# Changing a nanobody's side chains against ribonuclease VapC

Target, the ribonuclease VapC from Cyanobacteriota: MKKALLDTNILSYFLRGELQVVTKLSEYQQFHSNLTFSILTYYEIKSGLLYKDAGKLLQQFEILANGSEILPLDLEIANVASIIYTDLRQRGLLITPIDLLIAASAIQHDCVLITANIKHFQNIFNLEYDNWAAPPLS

Starting nanobody (VHH): EVQLVESGGGLVQPGRSLTLSCAASGSISDNDLNGWYRQAPGKQRELVAAILRDKTHYADSVKGRFTISRDNAKNSIYLQMNSLRPEDTALYYCARRNIFRPQLLYWGQGTQVTVSS

In silico complex, binder last:
């Protein structure tokens, strides 16, 4: 099972106990002992929890993050992101800078990007992606 | 350390029912994912059903036939298996994992379910 990079919405589902995501993560961890996400995802989750004054969930997130691999931004990721930016801009399909950098991180680290927001990423060449948080009917 | 002990397996005819039980040595936390897995000979272990808090999840192959439940007073997780088929034949395991500390994973020893004429 290929290494996965979890984006912000997937990790948010996990923290709320969304069972489809929790069971997928449990299966994934039979093959990869640590979860992996970007420093950008860490920032988005932590800032959201601080804003909501969700102290208990923040403590639980920090415990999870301490046992996780958090990928920093670096020059190599910035180079990959610049190539993606140029291609998407030329095709009129540009996405937000945060999503672009997350996608570049997944490519650079040879990860499958796990996201509930497939539309944002579907036009990026050489990016593998999947959605573990399929919404229930109705 | 948590110990999990399965029971209730056996040999049954197709179309019949069984109830599996998983007794735990410790209390079930709101952050514990409890699940039933099965492994048929030569196959990979697969998730059958899971329960976290008040939510349940089922593999497509068992939806509508199997029901997972828990009894916190007895520290037990159950799997009600109805309309059993030969392809349900497997060694069934219960497992418990803490969702925020996922290295805390516990397995039972397994109980055999055999569905045949």

Residues are numbered sequentially along each chain, not by an antibody scheme. The site is mostly helical. On one side, binder L33 in CDR1, framework L47, and L52 and H57 in CDR2 gather around target L19, V22 and T23, while binder K55 forms a salt bridge with target E18. On the other, CDR3 residues I99, F100, R101 and P102 cover a largely hydrophobic patch that includes target F14, L15, I63 and L64. Binder R97 hydrogen-bonds to target S26.

All structures here are models, and every effect on binding comes from a calculation rather than an experiment.

## Trial 1: I99L

I99L makes no appreciable difference in silico. Binder I99 rests against target F14, and leucine keeps that contact while also reaching target V22. The two side chains have the same size and similar hydrophobicity, which probably makes them interchangeable here. The starting sequence remains the working design.

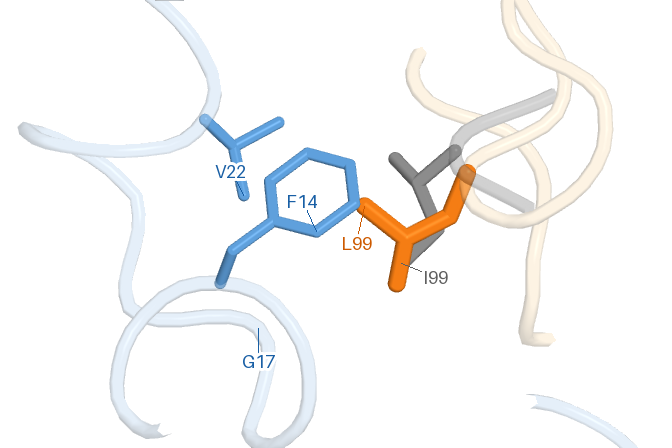
I99L beside target F14, G17 and V22, with the old side chain in gray, the new one in orange and target residues in blue. Here and below, any dashes link polar atoms that lie close in one sampled model; the description keeps to bonds found in a majority of the models.

## Trial 2: L105V

L105V is predicted to bind better than the working design. Neither leucine nor the smaller valine at this CDR3 position touches the target consistently. Elsewhere in the loop, R97 moves its hydrogen bond from target S26 to Q29, I99 gains target V22, and P102 gains target F14. The β-branched valine may alter how the loop sits, but no direct contact explains the gain. V105 is carried forward.

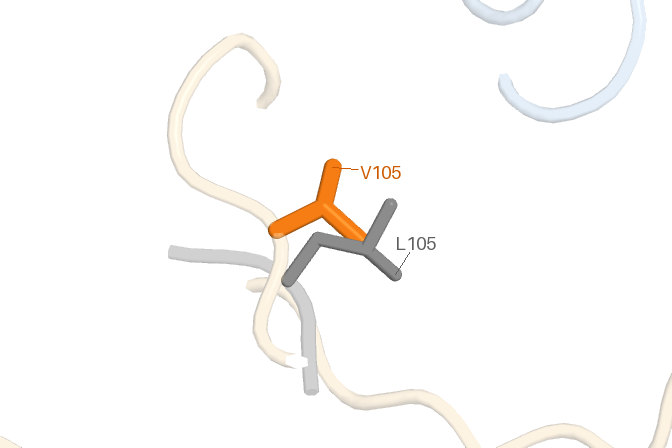
L105V, with no target residue near enough to be drawn.

## Trial 3: R53H

R53H underperforms in silico. In the working design, R53 of CDR2 hydrogen-bonds to the backbone of target R16. Histidine makes no lasting contact, and binder I99 also loses target V22. Arginine's long side chain and guanidinium donors seem to suit a backbone acceptor that histidine cannot engage. R53 stays.

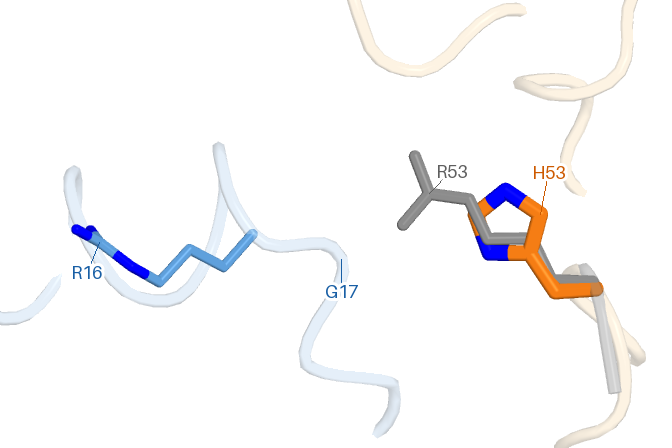
R53H near target R16 and G17.

## Trial 4: F100W + R101N

F100W + R101N is predicted to bind much worse. Binder F100 lies against target L15, L57 and Q60 and shares a main-chain hydrogen bond with L64. Tryptophan preserves these, adding contact with target F61 and a hydrogen bond to Q60. Binder N101 touches target I63, as arginine does.

Next door, however, binder P102 loses target Q29 and L35. The larger ring may displace the loop, although the effects of the two changes cannot be separated. Extra contacts at one position need not improve the whole interface. Neither change is kept.

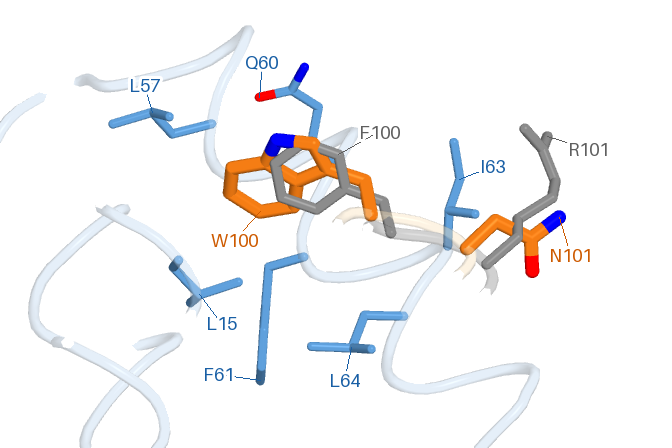
F100W + R101N among target L15, L57, Q60, F61, I63 and L64.

## Trial 5: F100I + Q103S

Together, F100I + Q103S are predicted to be harmful. Isoleucine touches target Q60 and I63 but gives up L15, L57 and the main-chain bond to L64. Binder position 103 only grazes the target with either side chain. In addition, binder I99 loses target V22, and P102 loses target F14. A compact aliphatic group may span this patch less well than a ring, though Q103S could also contribute. Both are dropped.

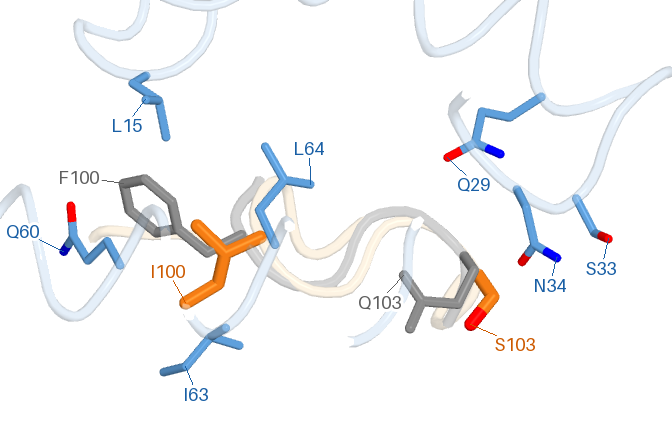
F100I + Q103S with target residues including L15, Q29, S33, Q60 and I63.

## Trial 6: K55S

K55S is predicted to be harmless, with no clear benefit. In the current model, this CDR2 lysine merely brushes target L19, and serine settles against the same residue. The salt bridge seen at the start is not evident here, which may explain why the charge is dispensable. The working design retains K55.

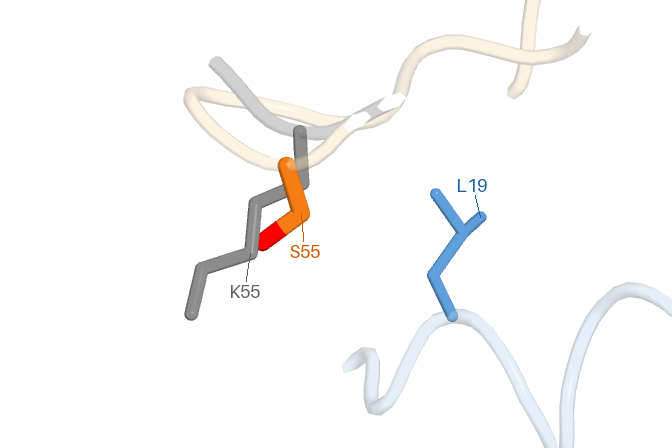
K55S next to target L19.

## Trial 7: L33F + F100Y

L33F + F100Y outperforms the working design in silico. Binder L33 reaches only target V22, whereas phenylalanine spreads over L19, V22, T23 and S26. Residues spaced three or four apart share a face of a helix, and a broad ring is well shaped to cover that face.

At binder position 100, tyrosine keeps target L15 and Q60 and adds a hydrogen bond to the L15 backbone. The contact with target L57 and the bond to L64 are not seen in this model, and binder P102 loses target Q29. Wider packing, the new hydroxyl or both could account for the gain. Both changes enter the working design.

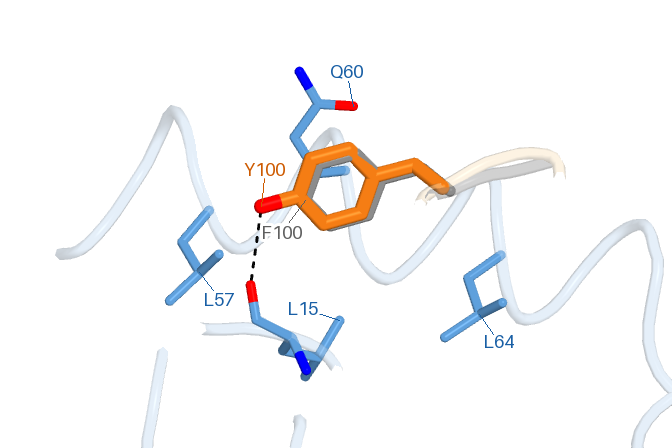
F100Y among target L15, L57, Q60 and L64.

## Trial 8: R53D

With R53D, the nanobody is predicted to bind worse. The bond to the backbone of target R16 disappears without replacement, and binder P102 loses target L25. Aspartate is short and, when charged, has no side-chain hydrogen to donate to a carbonyl, a likely reason for the loss. Arginine is retained.

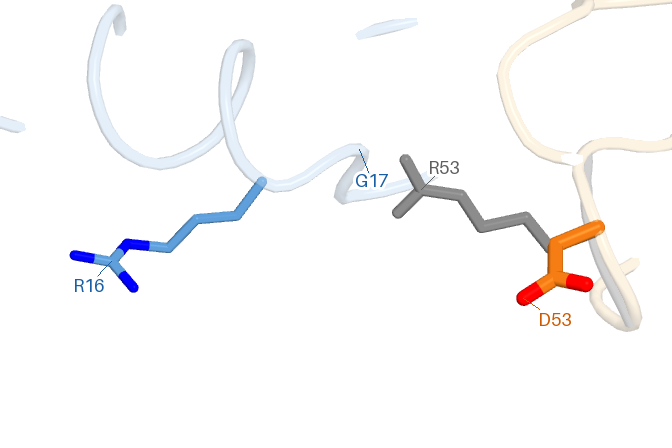
R53D near target R16 and G17.

## Trial 9: F33Y + Y100F

F33Y + Y100F comes out about level with the working design in silico. Binder Y33 covers the same helical face and adds a hydrogen bond to target T23. Binder F100 gives up the bond to target L15 and regains L57. In the framework, Y37 loses its bond to target S26, Q44 loses target F31, and L47 loses target T23. Gains and losses may cancel, or each change may matter little. F33 and Y100 remain.

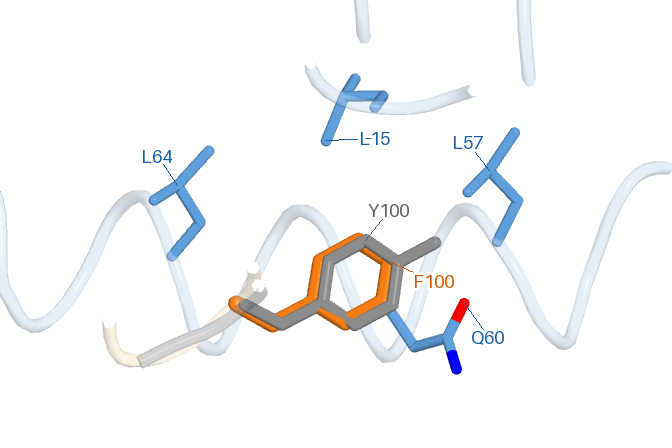
Y100F among target L15, L57, Q60 and L64.

## Trial 10: P102A

P102A is predicted to be harmful. The CDR3 proline nestles among target F14, L25, L35 and L64. Alanine keeps only L35 from this group, although its backbone hydrogen-bonds to target Q29. Proline probably both fills a hydrophobic recess and restrains the loop, and a methyl group does less of either. P102 stays.

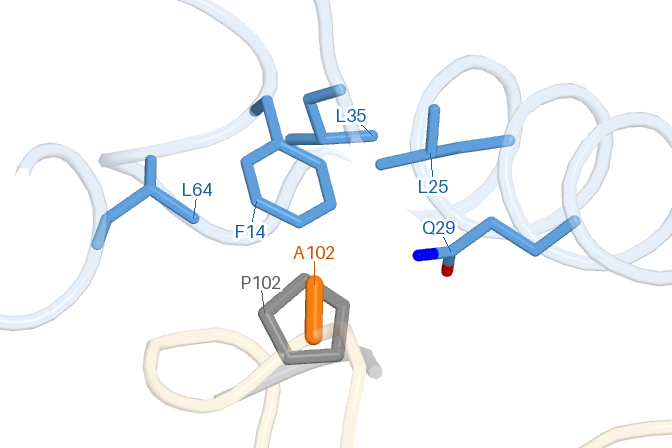
P102A with target F14, L25, Q29, L35 and L64.

## Trial 11: L52S + I99W

L52S + I99W underperforms by a wide margin in silico. In the working design, binder L52 covers target G17, L19 and V22, and binder I99 also meets V22. The variant cannot be placed reliably on the target, so its contacts are unknown. Serine may remove useful hydrophobic surface and tryptophan may crowd the site, but both ideas are conjecture. Neither change is adopted.

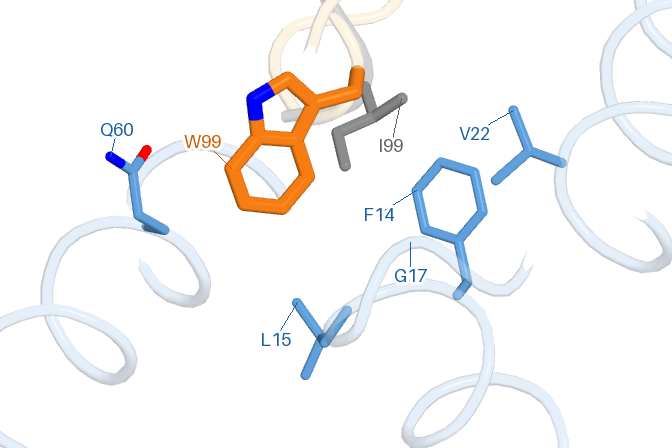
I99W, with the variant overlaid on the earlier design's pose, beside target F14, L15, G17, V22 and Q60.

## Trial 12: F33I + R53K

For F33I + R53K, predicted binding is far worse. Isoleucine holds target L19 and V22 but falls short of T23 and S26. Lysine keeps the positive charge yet loses the bond to target R16, suggesting that charge alone cannot sustain this contact.

Binder Y37 also loses its bond to target S26, and L52 loses target V22. New contacts from binder R97 to target S26 and from P102 to target Q29 evidently do not compensate. Either change could carry the penalty, and both are discarded.

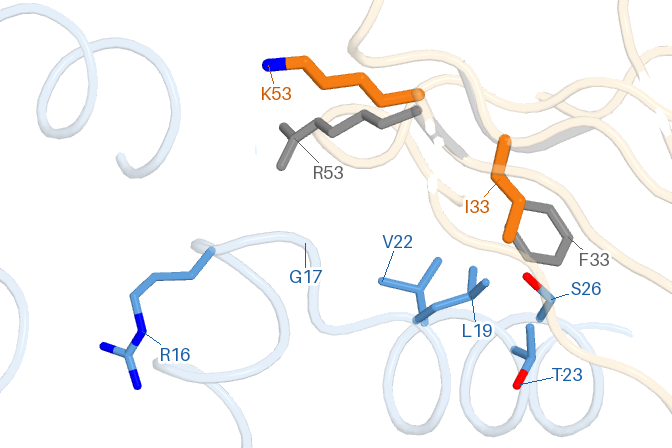
F33I + R53K with target R16, G17, L19, V22, T23 and S26.

## Trial 13: R53N

R53N is predicted to be strongly harmful. Asparagine only skims target G17 and makes no bond to R16. Elsewhere, binder R97 gains a bond to target S26, while P102 loses target L25. An amide can donate hydrogen bonds, but this one presumably lacks the reach. R53 is kept.

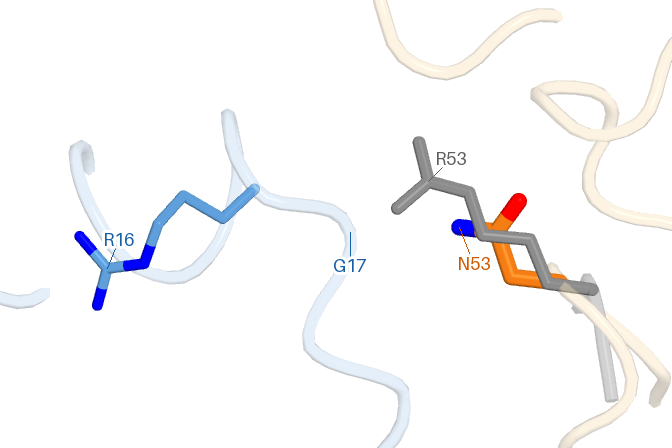
R53N near target R16 and G17.

## Trial 14: R97N + R101W

The pair R97N + R101W underperforms in silico. Binder R97 lies against target S26 and hydrogen-bonds to Q29, whereas the shorter asparagine has no stable partner. At binder position 101, tryptophan touches target I63, as arginine does. The contacts point toward position 97 as the cause, but neither change is tested alone. The working design is unchanged.

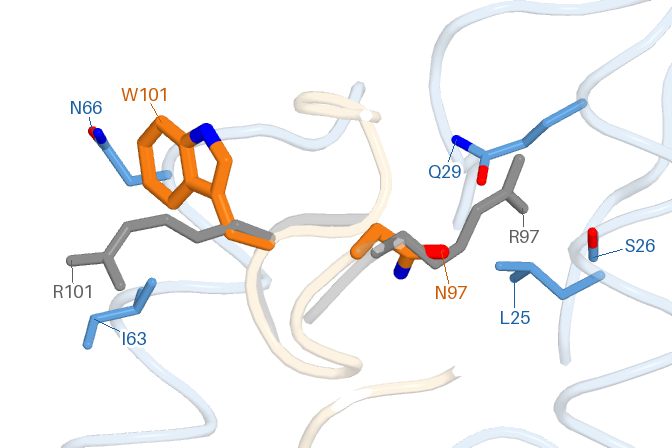
R97N + R101W with target L25, S26, Q29, I63 and N66.

## Trial 15: R53E

R53E is predicted to bind much worse. Glutamate loses the bond to target R16, and binder P102 again slips from target L25. A carboxylate is a poor partner for a backbone carbonyl. Since neutral and positive replacements also lose this bond, it seems to need arginine's combination of length and donor geometry. The change is rejected.

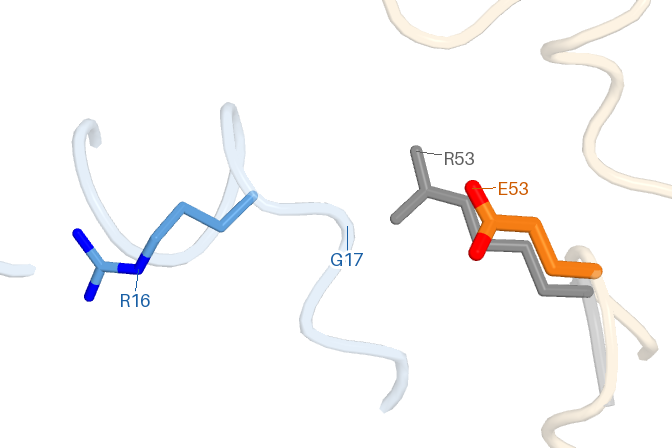
R53E near target R16 and G17.

## Trial 16: R97F

R97F is predicted to be helpful. Phenylalanine gives up arginine's hydrogen bond to target Q29, keeps S26, and adds V22 and L25. Framework R45 also comes to rest on target Q30, while binder P102 loses target L25. Covering hydrophobic side chains on the helix is probably worth more than a polar bond that competes with water. F97 joins the working design.

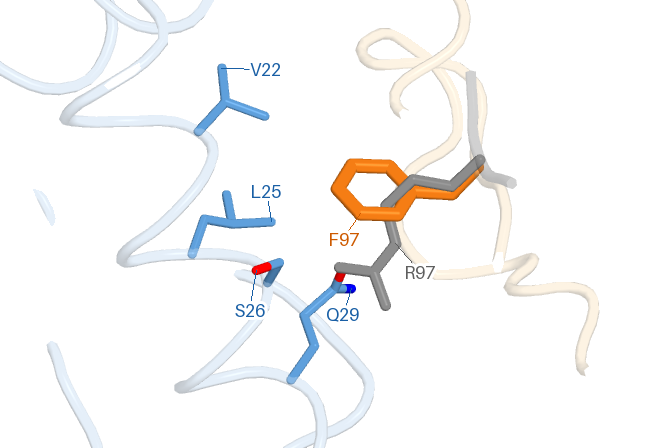
R97F beside target V22, L25, S26 and Q29.

## Trial 17: I99L

On this background, I99L leaves predicted binding essentially unchanged. Both isomers touch target F14 and V22. Leucine adds target G17, while binder R45 loses its packing against target Q30. As in the first trial, the site appears to accept either branching pattern. I99 stays.

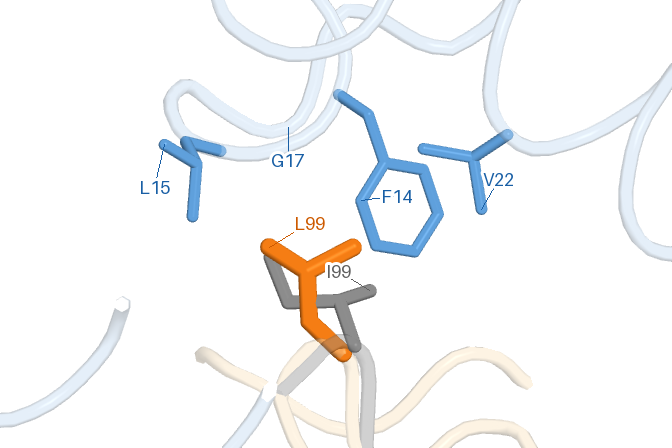
I99L beside target F14, L15, G17 and V22.

## Trial 18: R101M

R101M is predicted to be neither helpful nor harmful. Methionine lies against target I63 just as arginine does, suggesting that this contact uses the side chain's nonpolar stem rather than its charge. The working design keeps R101.

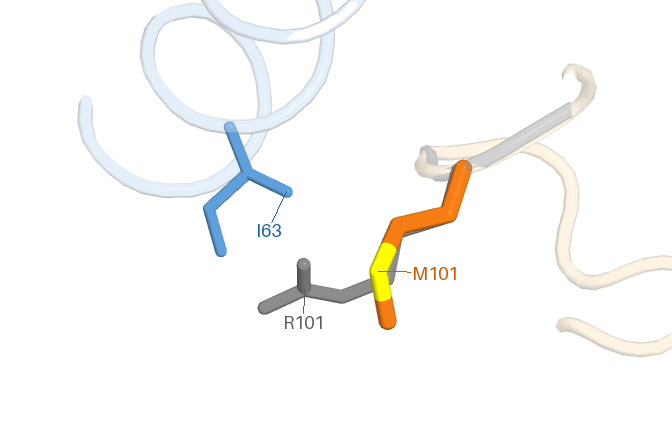
R101M next to target I63.

## The resulting design: L33F + R97F + F100Y + L105V

The best design is the one reached in trial 16. It is predicted to bind far better than the starting nanobody, and its interface is modelled with confidence.

Final sequence: EVQLVESGGGLVQPGRSLTLSCAASGSISDNDFNGWYRQAPGKQRELVAAILRDKTHYADSVKGRFTISRDNAKNSIYLQMNSLRPEDTALYYCARFNIYRPQLVYWGQGTQVTVSS

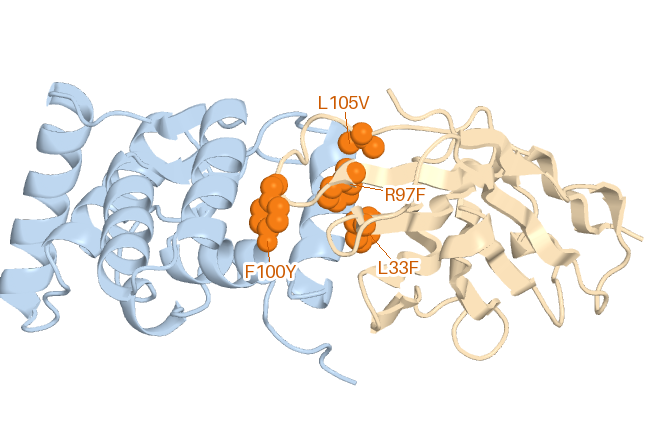
The whole final complex, with the target in pale blue, the binder in pale orange and the side chains that differ from the start as orange spheres.

## What this target wants from a binder

The predictions favor aromatic rings at binder positions 33 and 97, covering the target helix from L19 to S26, and tyrosine or phenylalanine at binder position 100, against target L15 and Q60. Only F97 is supported by a single change, since positions 33 and 100 are always changed as part of a pair. The models also favor arginine at binder position 53 for the backbone of target R16, proline at 102 among target F14, L35 and L64, and valine at 105, apparently for an indirect reason.

Binder L52 and H57 and framework Y37, Q44, R45 and L47 extend the modelled interface, though their individual contributions are untested. There is some freedom at binder positions 55, 99 and 101, which accept serine, leucine and methionine respectively.

The predictions argue against replacing R53 or trimming P102 to alanine. Less certainly, because the evidence comes from paired changes, they disfavor isoleucine at 33 or 100, short polar side chains at 52 or 97, and tryptophan at 99, 100 or 101.